Substitutions in a minibinder against a Parachlamydiales ester cyclase

A phenylalanine on one strand of the target, an ester cyclase from Parachlamydiales, is the landmark of this site: side chains from two helices of the 70-residue starting binder gather around it. Every structure and effect on binding described here is computed, not measured.

Target: MNCNPNDIKAIAKSYACRIWDKKDLTAVEEFLEPNIVIHTLLGDFLGQKPMKDVIQAWLKAFPDLKVNNNDIIAEGDLVMIHWSAKGTHLGEFKGIQATHKPISYAGVTLYRIRDGKIFDYAAYLDMNHLLKQIS

Starting binder: SNLSPEEQEEEMIEYAREYLRAYKRGESREFARRLAKEYNVDPEELDKKLIDFLFFPGGFWLYDFLQKRQ

Backbone model:
């Protein structure tokens, strides 16, 4: 089955794999619009640079991270992926030096996609649950 | 630290909000540099941590970074 531009579940899944499994940050420019809107609980970012900076921080901390896309649903231009992740705390993360402890967490990411590119993004996970594992 | 955990988090949220307001004006790097000087931490590292905090706010980790400066 070929991935076509209307298969927004396949596009979102491919982006997630390129970033988290393949550790390939060039996927940011390939899959995201330059002026992507990134929603946070405190307001919105614009652009690809904040996305790259966050991904780099997480891959530095958990270079062996593997992500499973447990459930993927789509309606209209929106894709939701419910994912889980496992890795090892092998680098500095949020001021905490490498503990070499295993980590396991889960979350959801919401993408909006048009013309084969992601233009709107939000991700949610329980940060306190993650930090507890490396404390 | 002379702040309660809740006060620490509220202060970090306000720094993150100020950072985002500065970001919208194209001034976020300057904001991060001024804050980093106040706390004697690396300004490029603080800039990235403020961005990361905005993605996933909560917890004491940003406050601990500013206080430890190790």
């Amino acid at each position: 089955m070929n991935c076509n531009p209307n298969d927004i579940k396949a596009i979102a899944k491919s982006y997630a794999c390129r970033i988290w499994d393949k550790k390939d940050l060039t996927a940011v420019e390939e899959f995201l619009e330059p002026n992507i809107v990134i929603h946070t609980l405190l307001g919105d970012f614009l652009g690809q640079k904040p996305m790259k900076d966050v991904i780099q921080a997480w891959l530095k901390a958990f270079p062996d991270l593997k992500v499973n896309n447990n459930d993927i649903i789509a309606e209209g231009d929106l894709v939701m992926i419910h994912w889980s992740a496992k890795g090892t705390h092998l680098g500095e993360f949020k001021g905490i030096q490498a503990t070499h402890k295993p980590i396991s967490y889960a979350g959801v990411t919401l993408y909006r996609i048009r013309d084969g590119k992601i233009f709107d993004y939000a991700a949610y996970l329980d940060m306190n649950h993650l930090l507890k594992q490396i404390s | 630290s002379n702040l309660s955990p809740e006060e620490q988090e509220e202060e970090m949220i306000e720094y993150a909000r100020e950072y985002l307001r500065a970001y919208k004006r194209g001034e976020s790097r300057e904001f991060a540099r001024r804050l980093a000087k106040e706390y004697n931490v690396d300004p490029e590292e603080l800039d990235k941590k403020l961005i990361d905090f905005l993605f996933f706010p909560g917890g004491f980790w940003l406050y601990d970074f500013l206080q430890k400066r190790q």

Each trial modifies the working design, meaning the best one so far. The first is Leu54Met in helix 3, where leucine rests on target Leu42 and Phe45 and makes a backbone hydrogen bond to target Thr40. After this substitution, the binder is predicted to show about the same affinity, so the start stays. Methionine keeps all those contacts, apparently doing the same hydrophobic job.

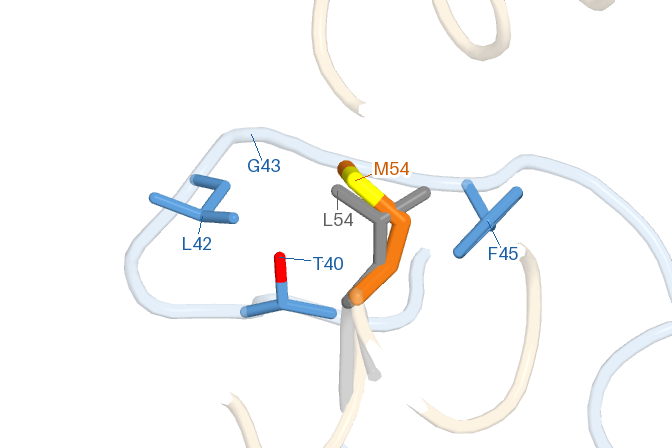
Leu54Met, with the old side chain gray, the new one orange, and target Thr40, Leu42, Gly43 and Phe45 blue. Each close-up shows one of several predicted models, with close polar atoms joined by dashes; the description keeps to bonds found in a majority of the models.

Pro57Leu changes a loop residue that touches target Leu41. This variant is predicted to be a far weaker binder and is dropped. It has no reliable placement on the target, so there are no contacts to read. Proline restricts the backbone and may hold this loop in shape.

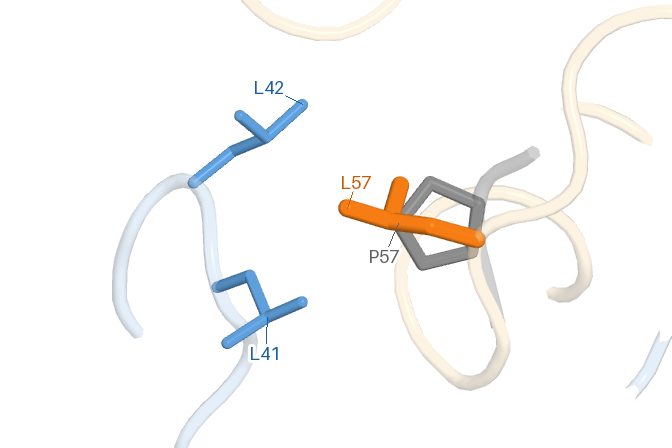
Pro57Leu beside target Leu41 and Leu42.

Arg29Glu + Leu54Thr alters a helix 2 arginine with no consistent target contact, along with the leucine on target Leu42 and Phe45. With both applied, modelled binding strengthens, and this becomes the working design. Thr54 retains leucine's contacts, Glu29 has no regular partner, and binder Phe55 shifts toward target Tyr121. A smaller side chain may let helix 3 settle differently, or the charge reversal may help; the trial cannot separate them.

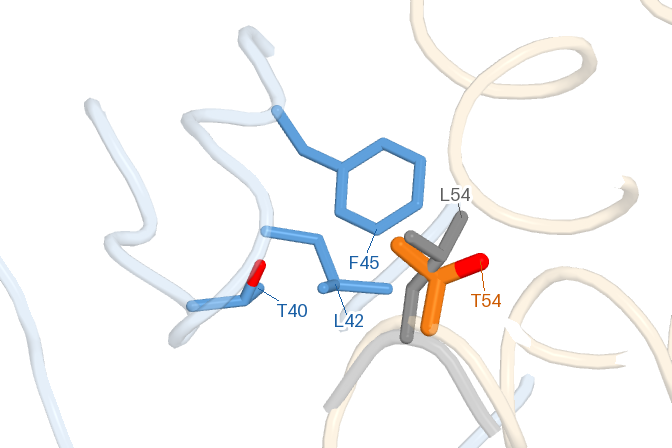
Leu54Thr with target Thr40, Leu42 and Phe45.

Tyr23Asn replaces a helix 1 tyrosine that lies against target Phe45, Leu46 and Pro50 and hydrogen bonds to the Leu46 backbone. Predicted binding goes up sharply, and Asn23 is carried forward. Asparagine preserves the hydrogen bond and the Phe45 contact, while binder Leu20 gains target Leu42 and binder Glu29 reaches target Lys49. Making the same bond with less bulk probably allows a better fit.

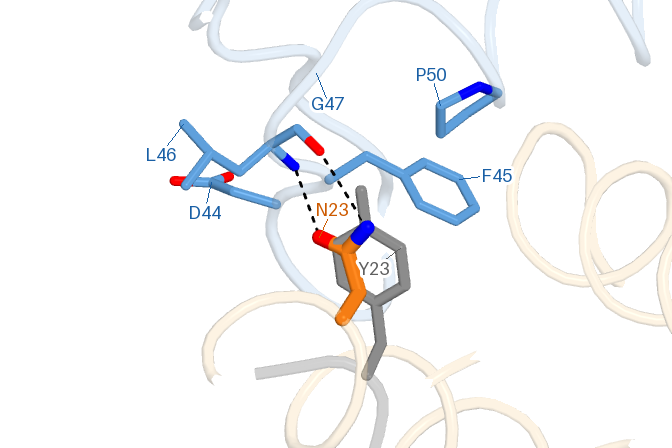
Tyr23Asn near target Phe45, Leu46 and Pro50.

Phe55Ile changes the helix 3 ring that contacts target Ile38, Phe45, Val54 and Tyr121. Afterward the binder shows a loss in predicted affinity, so Phe55 stays. Isoleucine holds only Phe45 and Val54 of that group, suggesting that a short, branched side chain cannot span this hydrophobic patch.

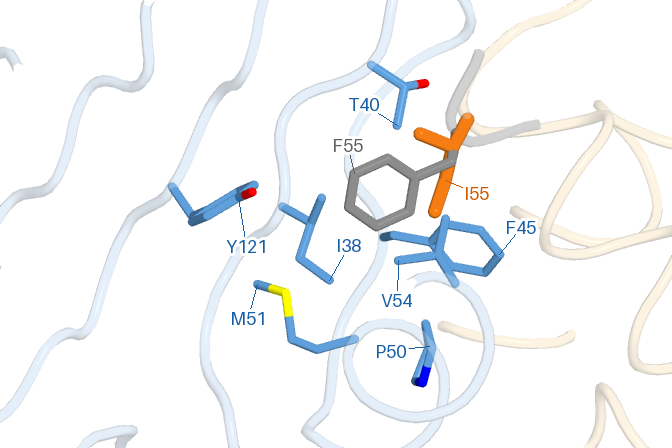
Phe55Ile among target Ile38, Phe45, Val54 and Tyr121.

Ala16Ile + Phe56Val involves a helix 1 alanine that grazes target Leu42 and a loop phenylalanine nestled against target Trp58, Ala123, Leu125 and Met127, its backbone bonded to target Lys94. The variant is a much weaker binder in the prediction and is set aside. Ile16 now presses on Leu42, but Val56 touches only Lys94 and Met127. Lost packing at position 56 is a plausible cause, though crowding by Ile16 could contribute.

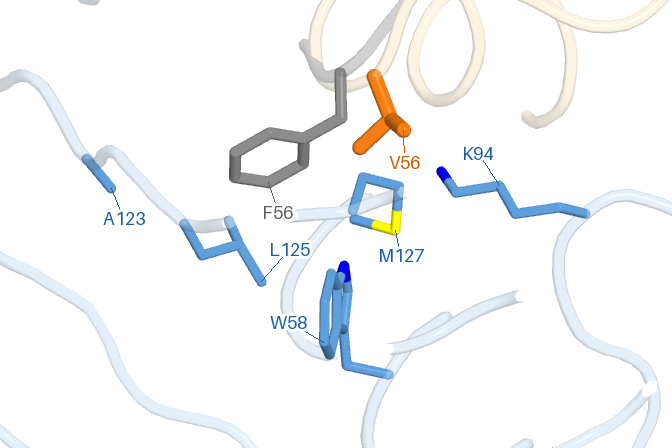
Phe56Val with target Trp58, Lys94, Ala123, Leu125 and Met127.

Lys24Arg swaps a helix 1 lysine that hydrogen bonds to the backbone of target Asp44. When it is applied, binding is expected to persist largely unchanged, and lysine is retained. Arginine only brushes target Asp44 and Leu46, so that hydrogen bond seems to contribute little.

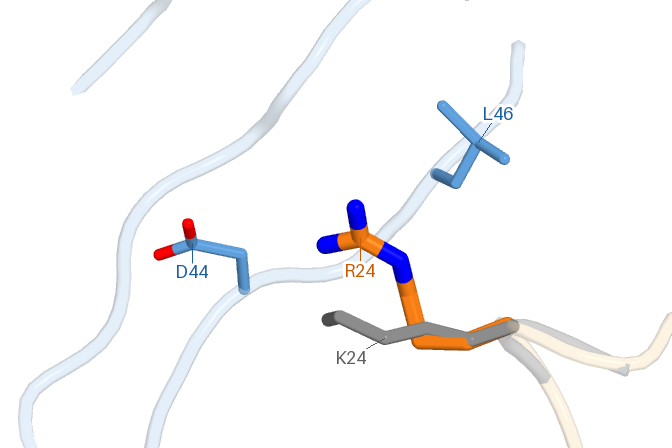
Lys24Arg next to target Asp44 and Leu46.

Arg33Lys sits in helix 2, where the arginine has no lasting contact with the target. Computed binding stays put, as does the working design. Lysine also finds no partner and carries the same charge, which likely explains the tie.

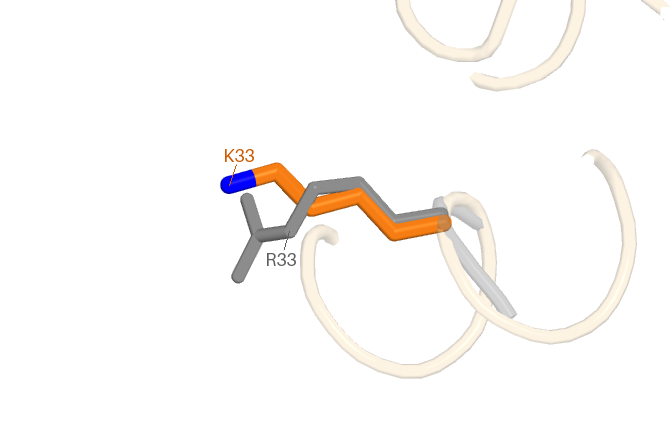
Arg33Lys, with no target residue close enough to draw.

Asp52Gln removes a helix 3 charge from a residue that forms a salt bridge and a backbone hydrogen bond with target Lys94. After the change, predicted affinity is on a par with the working design, which keeps aspartate. Glutamine leans on target Ala57 instead, and the bridge from binder Lys49 to target Glu92 also disappears. These charge pairs may be worth little in water, or the new packing may compensate.

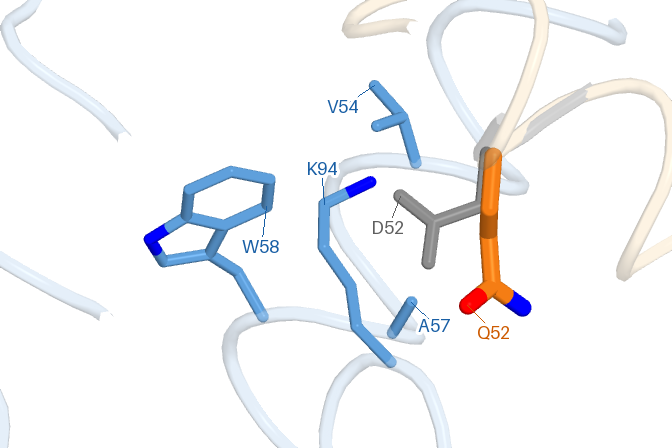
Asp52Gln with target Val54, Ala57, Trp58 and Lys94.

Phe56Leu changes only the loop ring lying on target Trp58, Ala123, Leu125 and Met127. This variant is modelled as a weaker binder and is not kept. Leucine reaches three of the four but loses Ala123 and the backbone bond to target Lys94. Hydrophobicity alone seems insufficient here; the ring's length and flat shape probably matter.

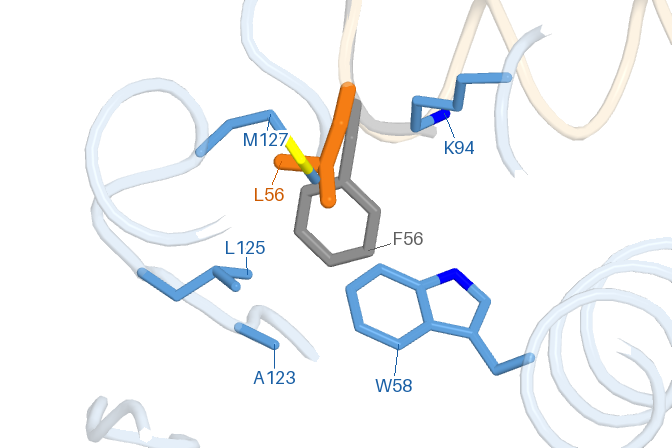
Phe56Leu against target Trp58, Ala123, Leu125 and Met127.

Glu29Arg + Lys49Arg reverts the helix 2 glutamate touching the target's Lys49 and changes the binder's own Lys49, in helix 3, which pairs with target Glu92. With both in place, predicted binding holds about level, and neither is adopted. Arg49 maintains the salt bridge, while Arg29 loses touch with the target. This hints that Thr54 mattered more than Glu29 earlier, although Arg49 could be masking a loss.

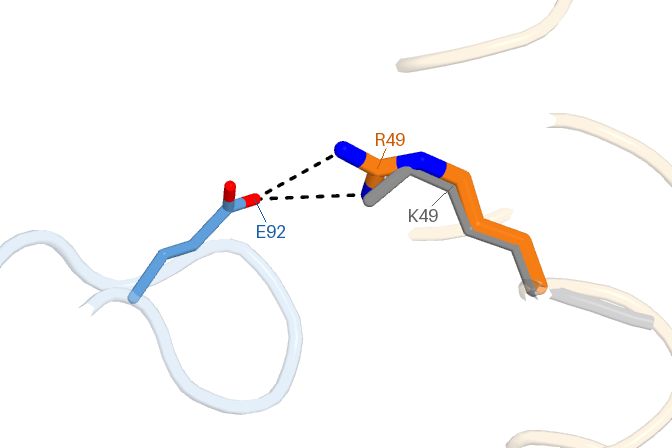
Binder Lys49Arg with target Glu92.

Phe60Thr replaces a helix 4 ring that has no stable contact with the target. Predicted binding goes up, and Thr60 joins the working design. Threonine makes no steady contact either, so the contacts do not explain the gain.

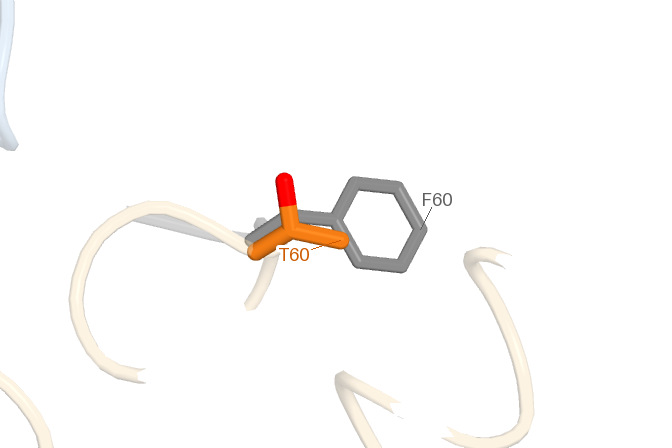
Phe60Thr, with no target residue near enough to show.

Phe53Asp + Phe56His changes a helix 3 residue that skims target Lys94, plus the loop ring on the patch around target Trp58. After these substitutions, the binder is expected to lose affinity, and both phenylalanines stay. Asp53 still skims Lys94, and His56 keeps all of the old ring's contacts. A polar imidazole may suit that greasy surface less well, but the aspartate could also be responsible.

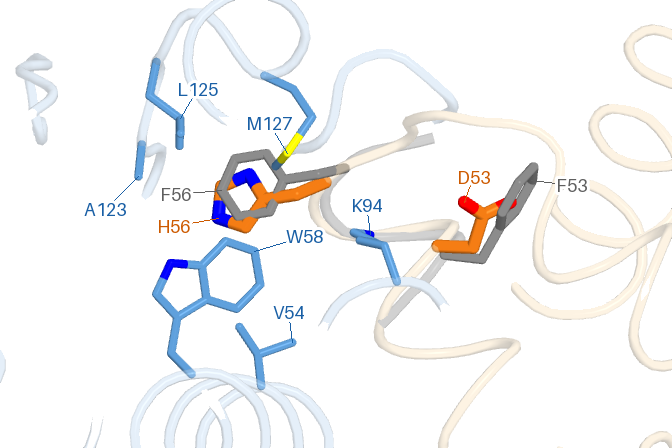
Phe53Asp + Phe56His near target Trp58, Lys94, Ala123, Leu125 and Met127.

Asn23Phe replaces the helix 1 asparagine that touches target Phe45 and bonds to the target's Leu46 backbone. The variant is computed to be a far weaker binder, so Asn23 remains. Phenylalanine covers target Phe45, Leu46 and Pro50 as tyrosine did, but cannot make the hydrogen bond. Both rings fare much worse than asparagine, which points to a preference for a small polar group.

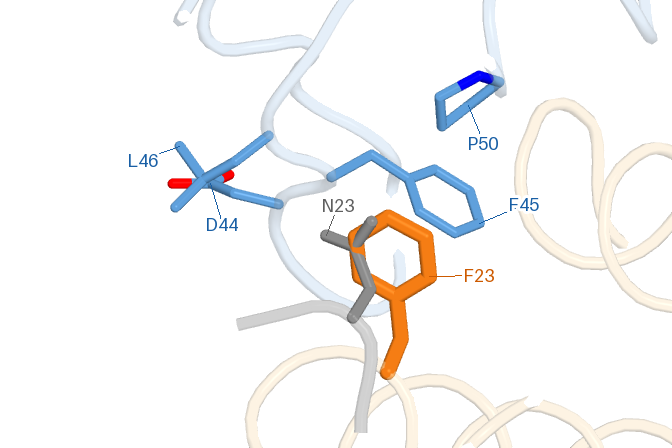
Asn23Phe beside target Asp44, Phe45, Leu46 and Pro50.

Trp61Asp exchanges a helix 4 tryptophan resting on target Lys94. When it is applied, modelled binding is about unchanged, and tryptophan is kept. Aspartate touches target Lys94 and Gly95 and sits near the like charge of target Glu92. The large ring appears dispensable at this spot.

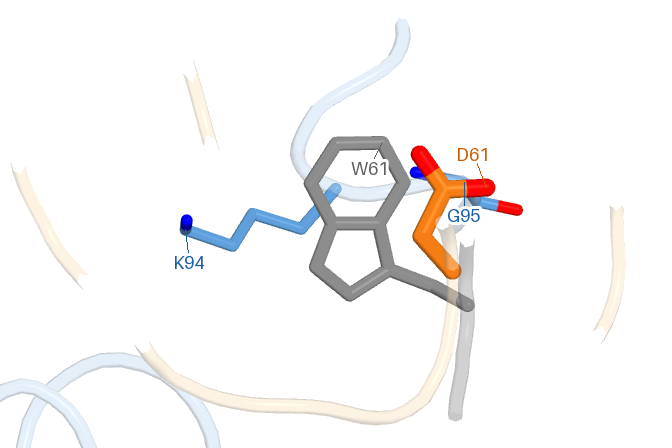
Trp61Asp with target Lys94 and Gly95.

Tyr19Gln + Pro57Leu alters a helix 1 tyrosine on target Phe45 and the loop proline, now against target Leu42. Predicted binding goes down steeply, and the pair is discarded. Both new residues keep those partners, so the contacts offer little explanation. Pro57Leu was very costly alone, making loop shape a suspect again, while the effect of Gln19 is unresolved.

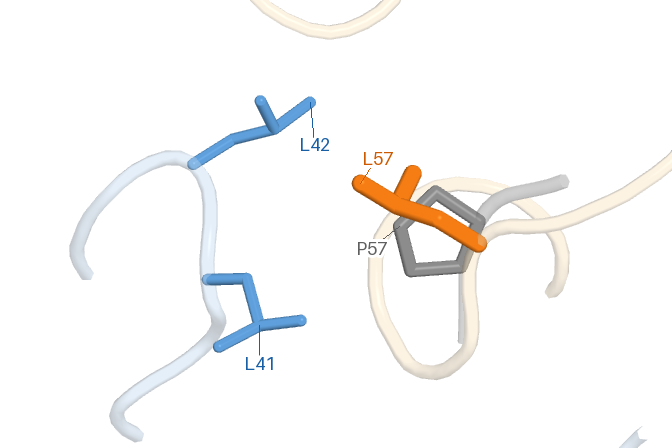
Pro57Leu with target Leu41 and Leu42.

The best design overall carries Tyr23Asn + Arg29Glu + Leu54Thr + Phe60Thr and is predicted to bind far better than the start, with a confidently modelled interface.

Final binder: SNLSPEEQEEEMIEYAREYLRANKRGESEEFARRLAKEYNVDPEELDKKLIDFTFFPGGTWLYDFLQKRQ

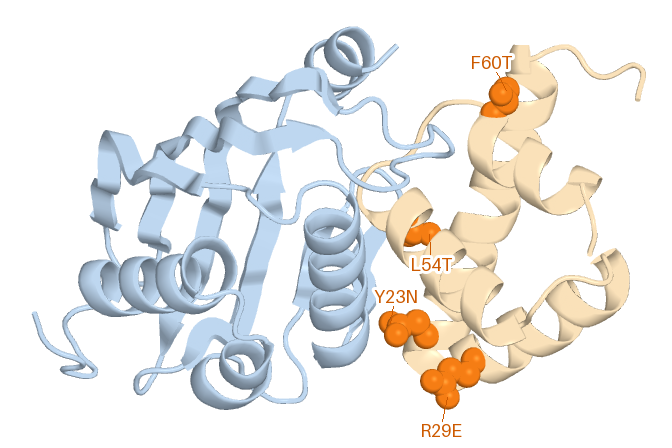
The final complex, with the target pale blue, the binder pale orange, and side chains that differ from the start as orange spheres.

For this target, the predictions favor two neighboring aromatic anchors: binder Phe55 reaching target Ile38, Val54 and Tyr121, and binder Phe56 against target Trp58, Ala123, Leu125 and Met127, followed by proline at 57. Binder Tyr19, Leu20, Ile51 and Thr54 surround target Phe45, and position 23 does best with a compact asparagine bonded to the target's Leu46 backbone. Threonine is favored over phenylalanine at binder position 60, for unclear reasons.

The substitutions tried at binder positions 24, 33, 49, 52 and 61 make little predicted difference, suggesting that single charge pairs matter less than fit. The predictions argue against shorter aliphatic side chains at 55 or 56, an aromatic ring at 23, and leucine in place of the loop proline.